# Replacements in a minibinder against dihydrofolate reductase

A loop tyrosine stands out at this site on bacterial dihydrofolate reductase, among hydrophobic side chains and numerous lysines. The starting design is a 77-residue minibinder.

Target sequence: MKISIIVAMSNNSVIGFKNGLPWYLSEDLKNFKKTTLNHTVIMGRKTFDSIGKPLKDRKNIVITRNTSLRISGVVVVNSLSEAISMVKIPNEIFIIGGEQIYKSALPLATNLYITRVDGDFDGDAFFPHYDQNEWKEVGREDLISEKKIKFSFLKYERK

Starting binder sequence: MEVVLFENEELRVTLRDGKIFAKLDGEDLGPEKPEKYDPESNIVEVDFVSKDGSKKAQAVVDLDDNLWRVSYKYPEQ

Folding the sequences together gives this model.
């Protein structure tokens, strides 16, 4: 089973600022949709609240301590391990955030899908530190956005 | 009907009748150029600017999911 993290971050590991982003990059949303479509997505409650409804054509799992919570079209669990155990068929699952869920998922992840935005940005949410020596780069596409922002789509597999 | 896609203390982004609207610091922003729509992904992109050009925002919205990426900047002093 592939346990994949998908995330966009700056050179200084910023993943958010004031619940938005400090950069303009429409290509990231298009990539996110294409990559995750028809897969299971796992997220924290705060990330789900930000989205407001289940992502279409994906199995949505939300992690929260409030296990009495019922959300139409969403599987609610109380831990990341419970979320992973719900997947019975060899498949790829995507951890889509936020910051605390990434921290919990990183030791378990087998794949990383990173949009690296070239630059340092102000932020209030960060991707956790990880050891680059544990990861093999298996894909790279270096691009320049219409707004002239340099960025890369990177794919890593755990060694 | 109007859906609030994003809101913090400074920026409010809404979706109404397939169109994206933005208000930054209480000012309704206008589109800087026509909305950019990709029918394959059903994603719309709007660049917004204030009347005097001093404030800018962007919203990128997946119309299927109301999933969004938003950002905004003020001019440097």
């Amino acid at each position: 089973m592939k346990i994949s993290i998908i995330v966009a971050m700056s050179n200084n590991s910023v993943i958010g600022f004031k619940n938005g982003l400090p950069w303009y990059l429409s290509e990231d949303l298009k990539n996110f949709k294409k990559t995750t479509l028809n897969h299971t997505v796992i997220m924290g409650r705060k990330t789900f609240d930000s989205i407001g409804k289940p992502l279409k054509d994906r199995k949505n799992i939300v992690i929260t301590r409030n296990t009495s919570l019922r959300i139409s079209g969403v599987v609610v669990v109380n831990s990341l391990s419970e979320a992973i155990s719900m997947v019975k068929i060899p498949n790829e699952i995507f951890i889509i955030g936020g910051e605390q869920i990434y921290k919990s998922a990183l030791p378990l992840a087998t794949n990383l899908y990173i949009t690296r935005v070239d630059g340092d940005f102000d932020g209030d949410a960060f991707f956790p530190h990880y050891d680059q020596n544990e990861w093999k780069e298996v894909g790279r596409e270096d691009l320049i956005s219409e707004k002239k922002i340099k960025f890369s789509f990177l794919k890593y597999e755990r060694k | 009907m109007e859906v609030v896609l994003f809101e913090n203390e400074e920026l409010r982004v809404t979706l109404r009748d397939g169109k994206i609207f933005a208000k930054l610091d209480g000012e309704d922003l206008g589109p800087e150029k026509p909305e950019k729509y990709d029918p394959e992904s059903n994603i719309v992109e709007v660049d917004f600017v204030s009347k005097d050009g001093s404030k800018k925002a962007q919203a990128v919205v997946d119309l299927d999911d109301n999933l969004w990426r938003v950002s905004y900047k003020y001019p440097e002093q």

All structures and binding outcomes here are computed predictions, not laboratory measurements. Each trial modifies the baseline, meaning the best design so far.

## Trial 1: Val60→Ala

Problem: Binder Val60, on strand 6, rests against target Ser26 and Leu29. Is this variant predicted to bind better or worse than the baseline?

Solution: Far better, and it becomes the baseline. Ala60 touches target Tyr24 and Ser26, while binder Glu45 gains a hydrogen bond to that tyrosine. The smaller side chain probably lets the sheet settle closer.

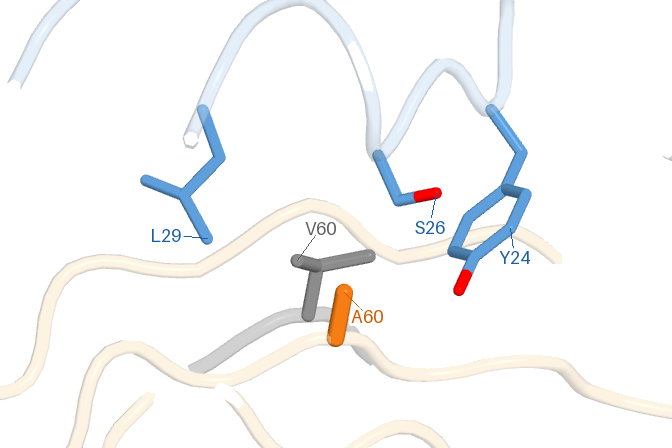
Val60→Ala beside target Tyr24, Ser26 and Leu29, with the old side chain gray, the new orange and target residues blue. Here and below, any dashes link polar atoms that lie close in one sampled model; the text goes by what most predictions agree on, which may be fewer bonds.

## Trial 2: Ala59→Ile + Asp65→Gln + Arg69→Trp

Problem: Binder Ala59 grazes target Tyr24, while binder Asp65 (loop) and Arg69 (strand 7) form salt bridges with target Arg58 and Asp28, respectively. How do these replacements rate?

Solution: Very harmful in the prediction, so the baseline stays. Trp69 contacts target Leu21, Tyr24, Leu25 and Asp28, but both bridges disappear. The added packing apparently cannot replace charge pairing, though no replacement is isolated.

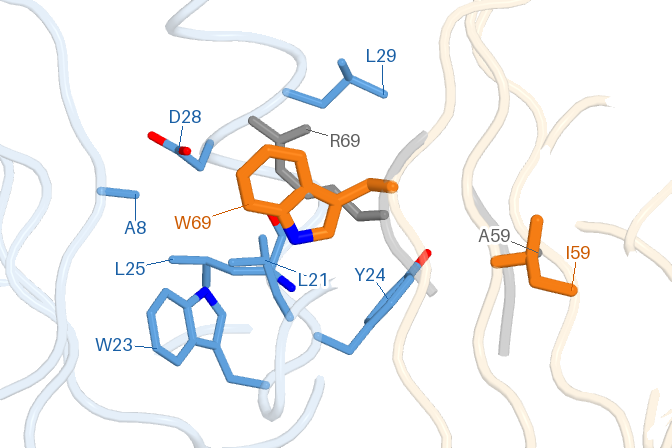
Arg69→Trp and Ala59→Ile near target Leu21, Tyr24 and Asp28.

## Trial 3: Ser41→Thr + Asn66→Gly

Problem: The binder's loop residue Ser41 hydrogen-bonds through its backbone to target Lys33, and its Asn66 leans on target Lys53. Which way does predicted binding move?

Solution: Upward, and both replacements join the baseline. Thr41 keeps the bond, Gly66 largely releases target Lys53, and binder Glu45 gains a salt bridge to target Lys30. Glycine may ease the turn into strand 7, but either replacement could be responsible.

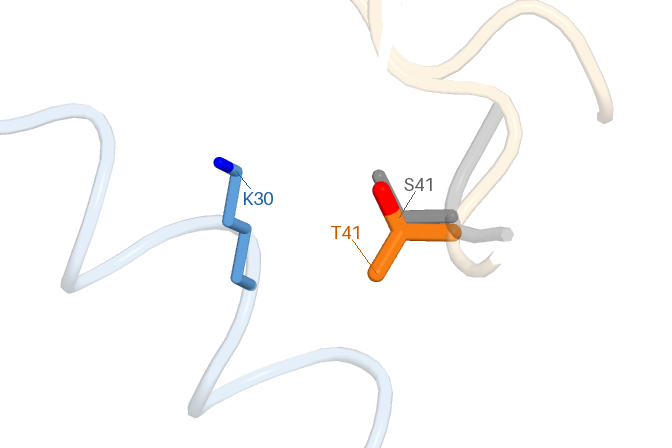
Ser41→Thr beside target Lys30.

## Trial 4: Lys56→Leu + Trp68→Met

Problem: Binder Lys56 has no lasting target contact. Binder Trp68, on strand 7, touches target Gly20 and hydrogen-bonds to the backbone of target Ser50. Is the variant predicted to be the better binder?

Solution: No, it is predicted comparable, and the baseline stays. Leu56 remains unengaged and Met68 only brushes target Leu29, suggesting that the tryptophan's contacts contribute little.

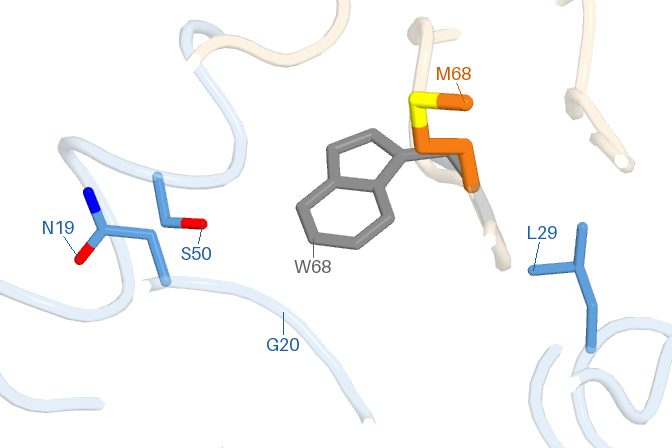
Trp68→Met near target Asn19, Gly20, Leu29 and Ser50.

## Trial 5: Gln58→His + Ser71→Ile

Problem: Binder Gln58 and Ser71, on strands 6 and 7, both lie against target Tyr24. Is the variant expected to bind more or less avidly?

Solution: Far less avidly, as modelled, and it is dropped. His58 adds contact with target Lys147 and Ile71 with target Trp23, but binder Phe6 and Asn8 lose contacts with the target's Lys18–Gly20 loop. Extra bulk around the tyrosine may tilt the binder.

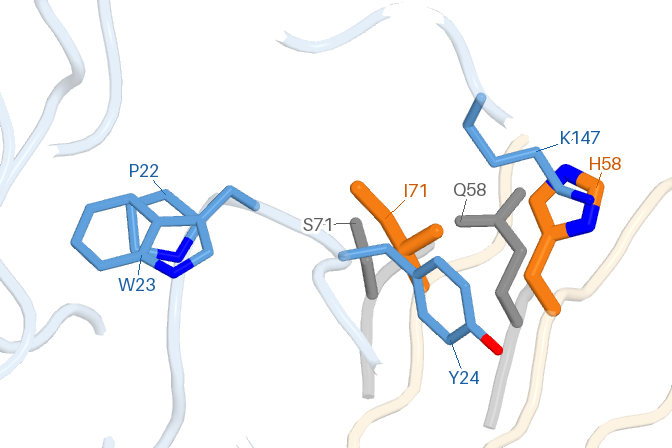
Ser71→Ile and Gln58→His near target Trp23, Tyr24 and Lys147.

## Trial 6: Glu45→Thr + Asp65→Tyr + Leu67→Phe

Problem: Binder Glu45, on strand 5, bonds with target Tyr24, Ser26 and Lys30. Binder Asp65 pairs with target Arg58, and binder Leu67 nestles among target Leu29, Phe32, Ile51 and Leu55. Would this variant be worth ordering?

Solution: Predicted binding drops sharply, so the baseline stays. Phe67 keeps the same hydrophobic partners, but Thr45 and Tyr65 lose the acids' hydrogen bonds and salt bridges, plausibly the main cost.

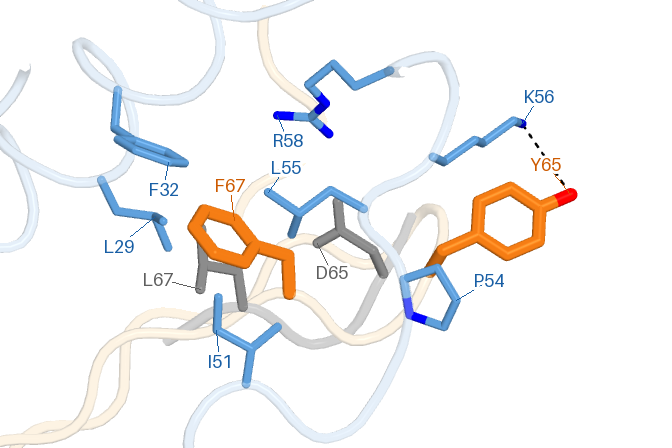
Asp65→Tyr and Leu67→Phe near target Phe32, Leu55, Lys56 and Arg58.

## Trial 7: Phe6→Glu

Problem: Binder Phe6, on strand 1, covers target Asn19 and Gly20. How does this replacement rate?

Solution: Harmful, by prediction, and it is not kept. Glu6 finds no steady partner, and binder Asn8 and Glu10 lose their bonds to target Lys18. The flat ring probably steadies this edge of the interface.

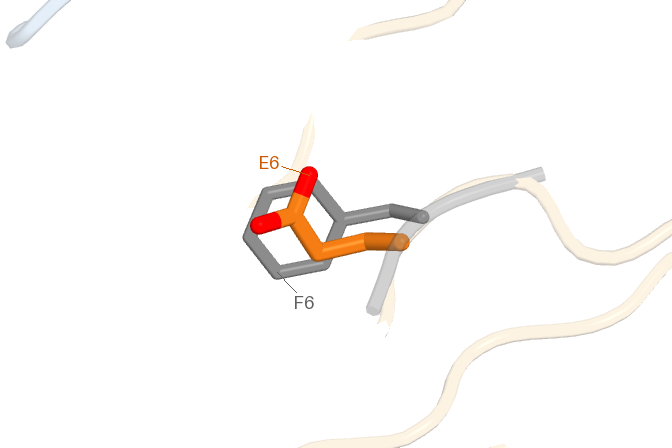
Phe6→Glu, with the old binder superimposed on the new pose.

## Trial 8: Thr41→Asp + Gln58→Lys + Trp68→Lys

Problem: In the binder, Thr41 bonds to target Lys33, Gln58 touches target Tyr24, and Trp68 meets target Gly20 and Ser50. Which way does predicted binding move?

Solution: Downward, leaving the baseline unchanged. Lys68 bonds to the backbone of target Ser50 and Ile51, but Lys58 approaches target Lys147 and binder Glu45 loses its salt bridge. Poorer charge matching is a possible cause.

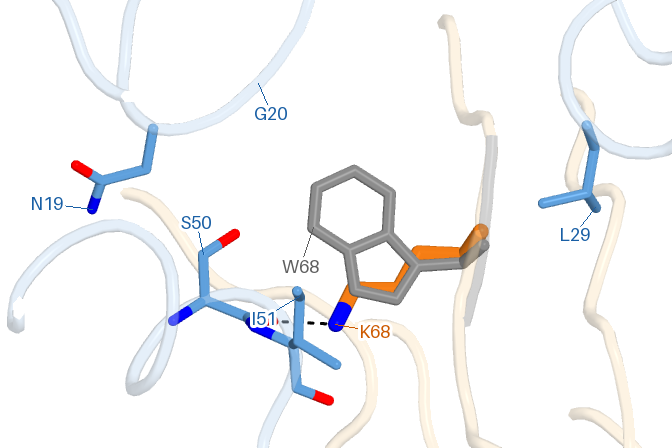
Trp68→Lys near target Gly20, Ser50 and Ile51.

## Trial 9: Trp68→Met

Problem: Binder Trp68, which contacts target Gly20 and Ser50, now changes alone. Is this variant predicted to bind better?

Solution: No, about the same, and the baseline stays. Met68 again just skims target Leu29. The indole seems dispensable, and binder Lys56→Leu probably masks nothing in trial 4.

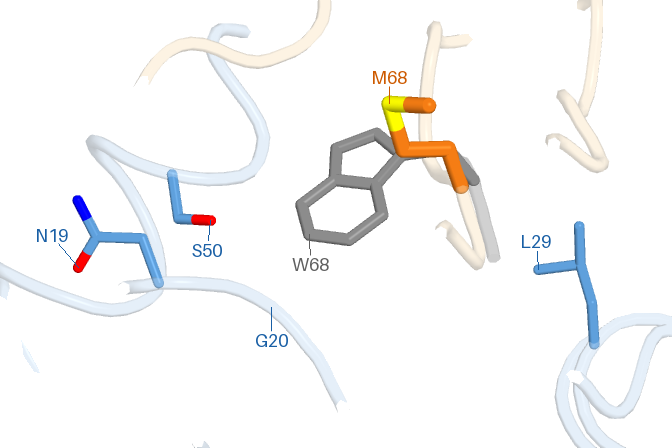
Trp68→Met with target Asn19, Gly20, Leu29 and Ser50.

## Trial 10: Glu45→Trp

Problem: Binder Glu45 hydrogen-bonds to target Tyr24 and Ser26 and pairs with target Lys30, though it lies near the target's like-charged Glu146. Should the modelled variant bind more or less avidly?

Solution: Far less avidly in the prediction, so it is dropped. Trp45 only grazes target Tyr24 and Glu146. The lost polar network likely outweighs any relief from repulsion.

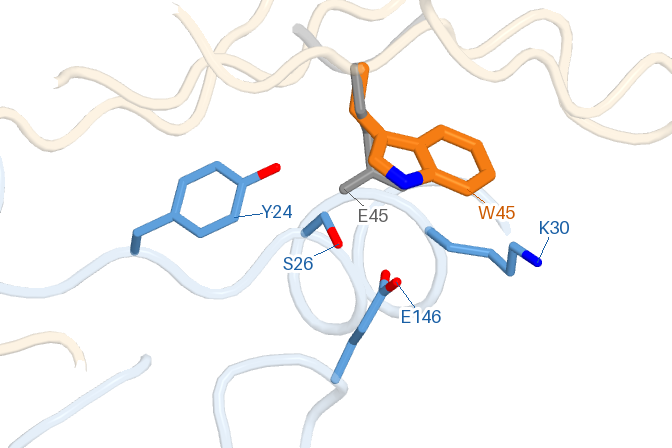
Glu45→Trp among target Tyr24, Ser26, Lys30 and Glu146.

## Trial 11: Thr41→Glu

Problem: Binder Thr41 makes a backbone hydrogen bond to target Lys33. Is the variant predicted to bind better or worse?

Solution: Worse, and the baseline stays. Glu41 keeps that bond and reaches target Lys30, which loses its bridge to binder Glu45. The same bridge vanishes in the Asp41 variant of trial 8, so an acid here may draw the lysine away.

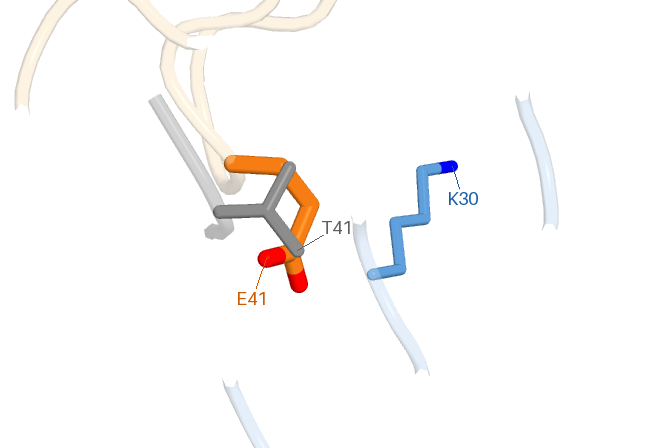
Thr41→Glu beside target Lys30.

## Trial 12: Gln58→Lys + Val70→Ile + Ser71→Val

Problem: Binder Gln58 and Ser71 contact target Tyr24, while binder Val70 lightly touches target Leu21, Trp23 and Tyr24. How does this combination rate?

Solution: Very harmful to predicted binding, and it is not kept. Lys58 meets target Lys147, Ile70 remains marginal, and Val71 adds contact with target Trp23. As in trial 5, a branched side chain at binder position 71 may crowd the target loop.

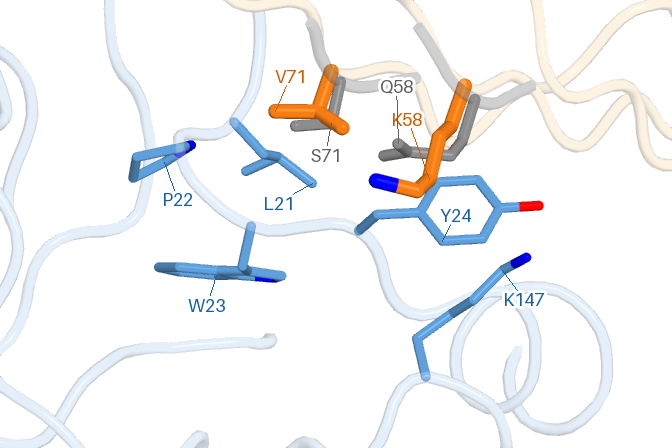
Ser71→Val and Gln58→Lys near target Trp23, Tyr24 and Lys147.

## Trial 13: Ile20→Val + Ser54→Thr + Pro75→Val

Problem: Binder Ile20, on strand 3, and the binder's loop residues Ser54 and Pro75 lack consistent target contacts. Which way does predicted binding move?

Solution: Upward, and all three replacements enter the baseline. None of the new residues steadily touches the target either, so contacts do not explain the gain.

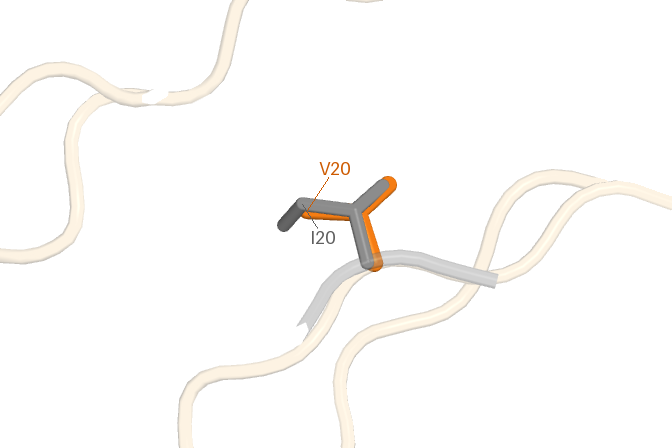
Ile20→Val, with no target residue close enough to draw.

## Trial 14: Asn8→Glu + Asp62→Glu

Problem: The binder's loop residue Asn8 bonds to the backbone of target Lys18, and its Asp62, on strand 6, pairs with target Lys33. Is the variant predicted to be the better binder?

Solution: No, far worse, and the baseline stays. Glu62 keeps its bridge and adds target Leu29. Glu8 switches to target Asn19, while binder Phe6 loses its packing and binder Glu10 its salt bridge. Disruption along that target loop is the likelier cause.

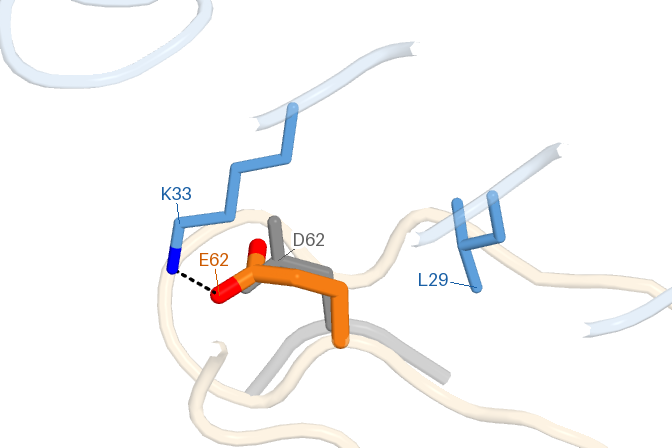
Asp62→Glu beside target Leu29 and Lys33.

## Trial 15: Glu45→Leu

Problem: Binder Glu45 links target Tyr24, Ser26 and Lys30. With leucine there, is the variant expected to bind more or less avidly?

Solution: Far less avidly, as computed, and it is dropped. Leu45 merely rests on target Ser26. Since leucine fares poorly just as tryptophan does, the missing carboxylate probably matters more than size.

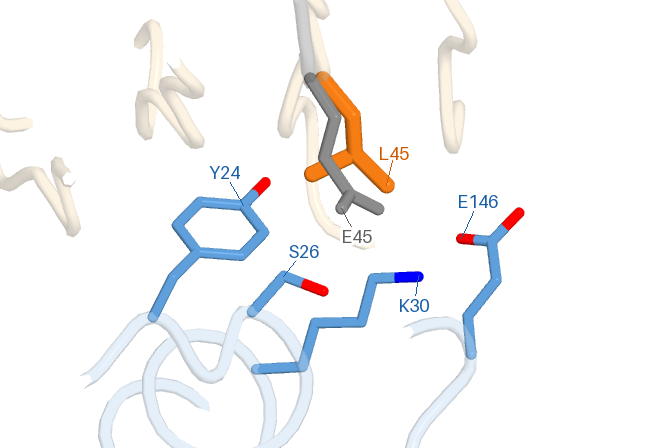
Glu45→Leu among target Tyr24, Ser26, Lys30 and Glu146.

## Trial 16: Thr41→Ala + Gln58→Trp + Asp62→Trp

Problem: In the binder, Thr41 contacts target Lys30 and Lys33, Gln58 touches target Tyr24, and Asp62 pairs with target Lys33. Would this variant be worth ordering?

Solution: Predicted binding drops steeply, so the baseline stays. The variant cannot be placed reliably on the target, leaving its contacts unknown. Two tryptophans on strand 6 may obstruct a close fit, and one removes a salt-bridging acid.

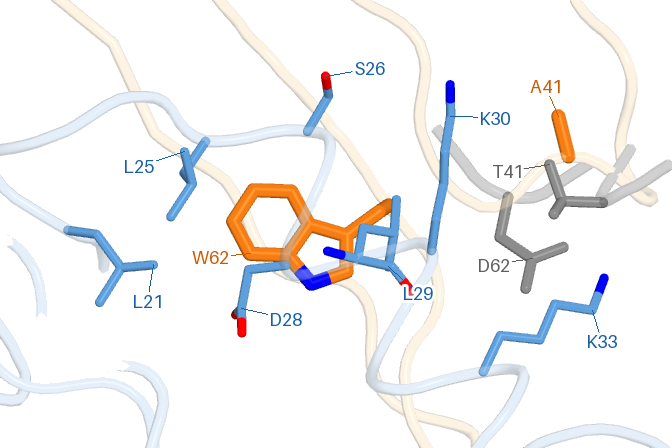
Asp62→Trp and Thr41→Ala overlaid on the baseline's pose, near target Leu29, Lys30 and Lys33.

## Trial 17: Gln58→Lys

Problem: Binder Gln58 sits against target Tyr24. How does lysine rate here on its own?

Solution: Harmful to predicted binding, and it is not kept. Lys58 retains the tyrosine contact and meets target Lys147, while binder Ala59 loses its backbone bond to target Tyr24. Every variant at this position fares worse, suggesting a close fit for glutamine, with like-charge repulsion a possible added cost for lysine.

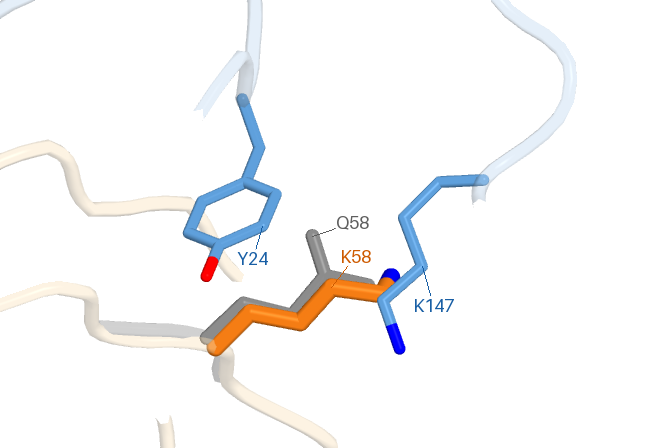
Gln58→Lys near target Tyr24 and Lys147.

## What the target wants

The best design comes from trial 13 and carries Ile20→Val + Ser41→Thr + Ser54→Thr + Val60→Ala + Asn66→Gly + Pro75→Val. It is predicted to bind far better than the start, with a confidently modelled interface.

Final binder sequence: MEVVLFENEELRVTLRDGKVFAKLDGEDLGPEKPEKYDPETNIVEVDFVSKDGTKKAQAAVDLDDGLWRVSYKYVEQ

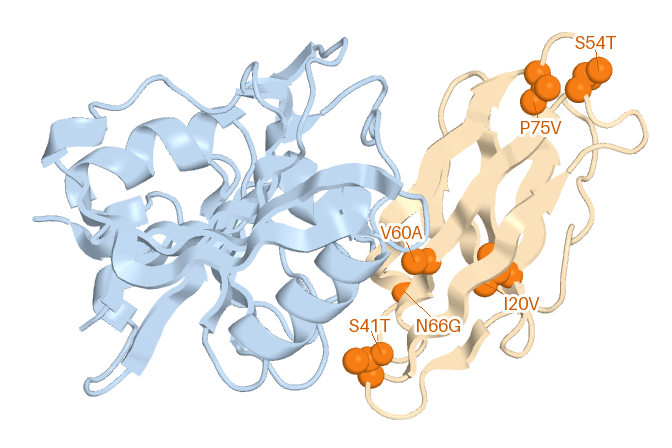
The final complex, with the target pale blue, the binder pale orange and side chains that differ from the start as orange spheres.

The predictions favor a close fit around target Tyr24 and Ser26, supplied by the binder's small Ala60, acidic Glu45 and neutral Gln58. They also favor binder Phe6 against the target's Lys18–Gly20 loop.

Combined replacements give less direct support to the binder's Asn8 and small Ser71, and to its charged Asp62, Asp65 and Arg69 opposite target Lys33, Arg58 and Asp28. Binder Leu67 occupies the hydrophobic patch, while position 68 tolerates methionine.

On the binder, the predictions argue against an acid at 6 or 41, lysine at 58, extra bulk around the target's tyrosine, and trading salt bridges for hydrophobic contact.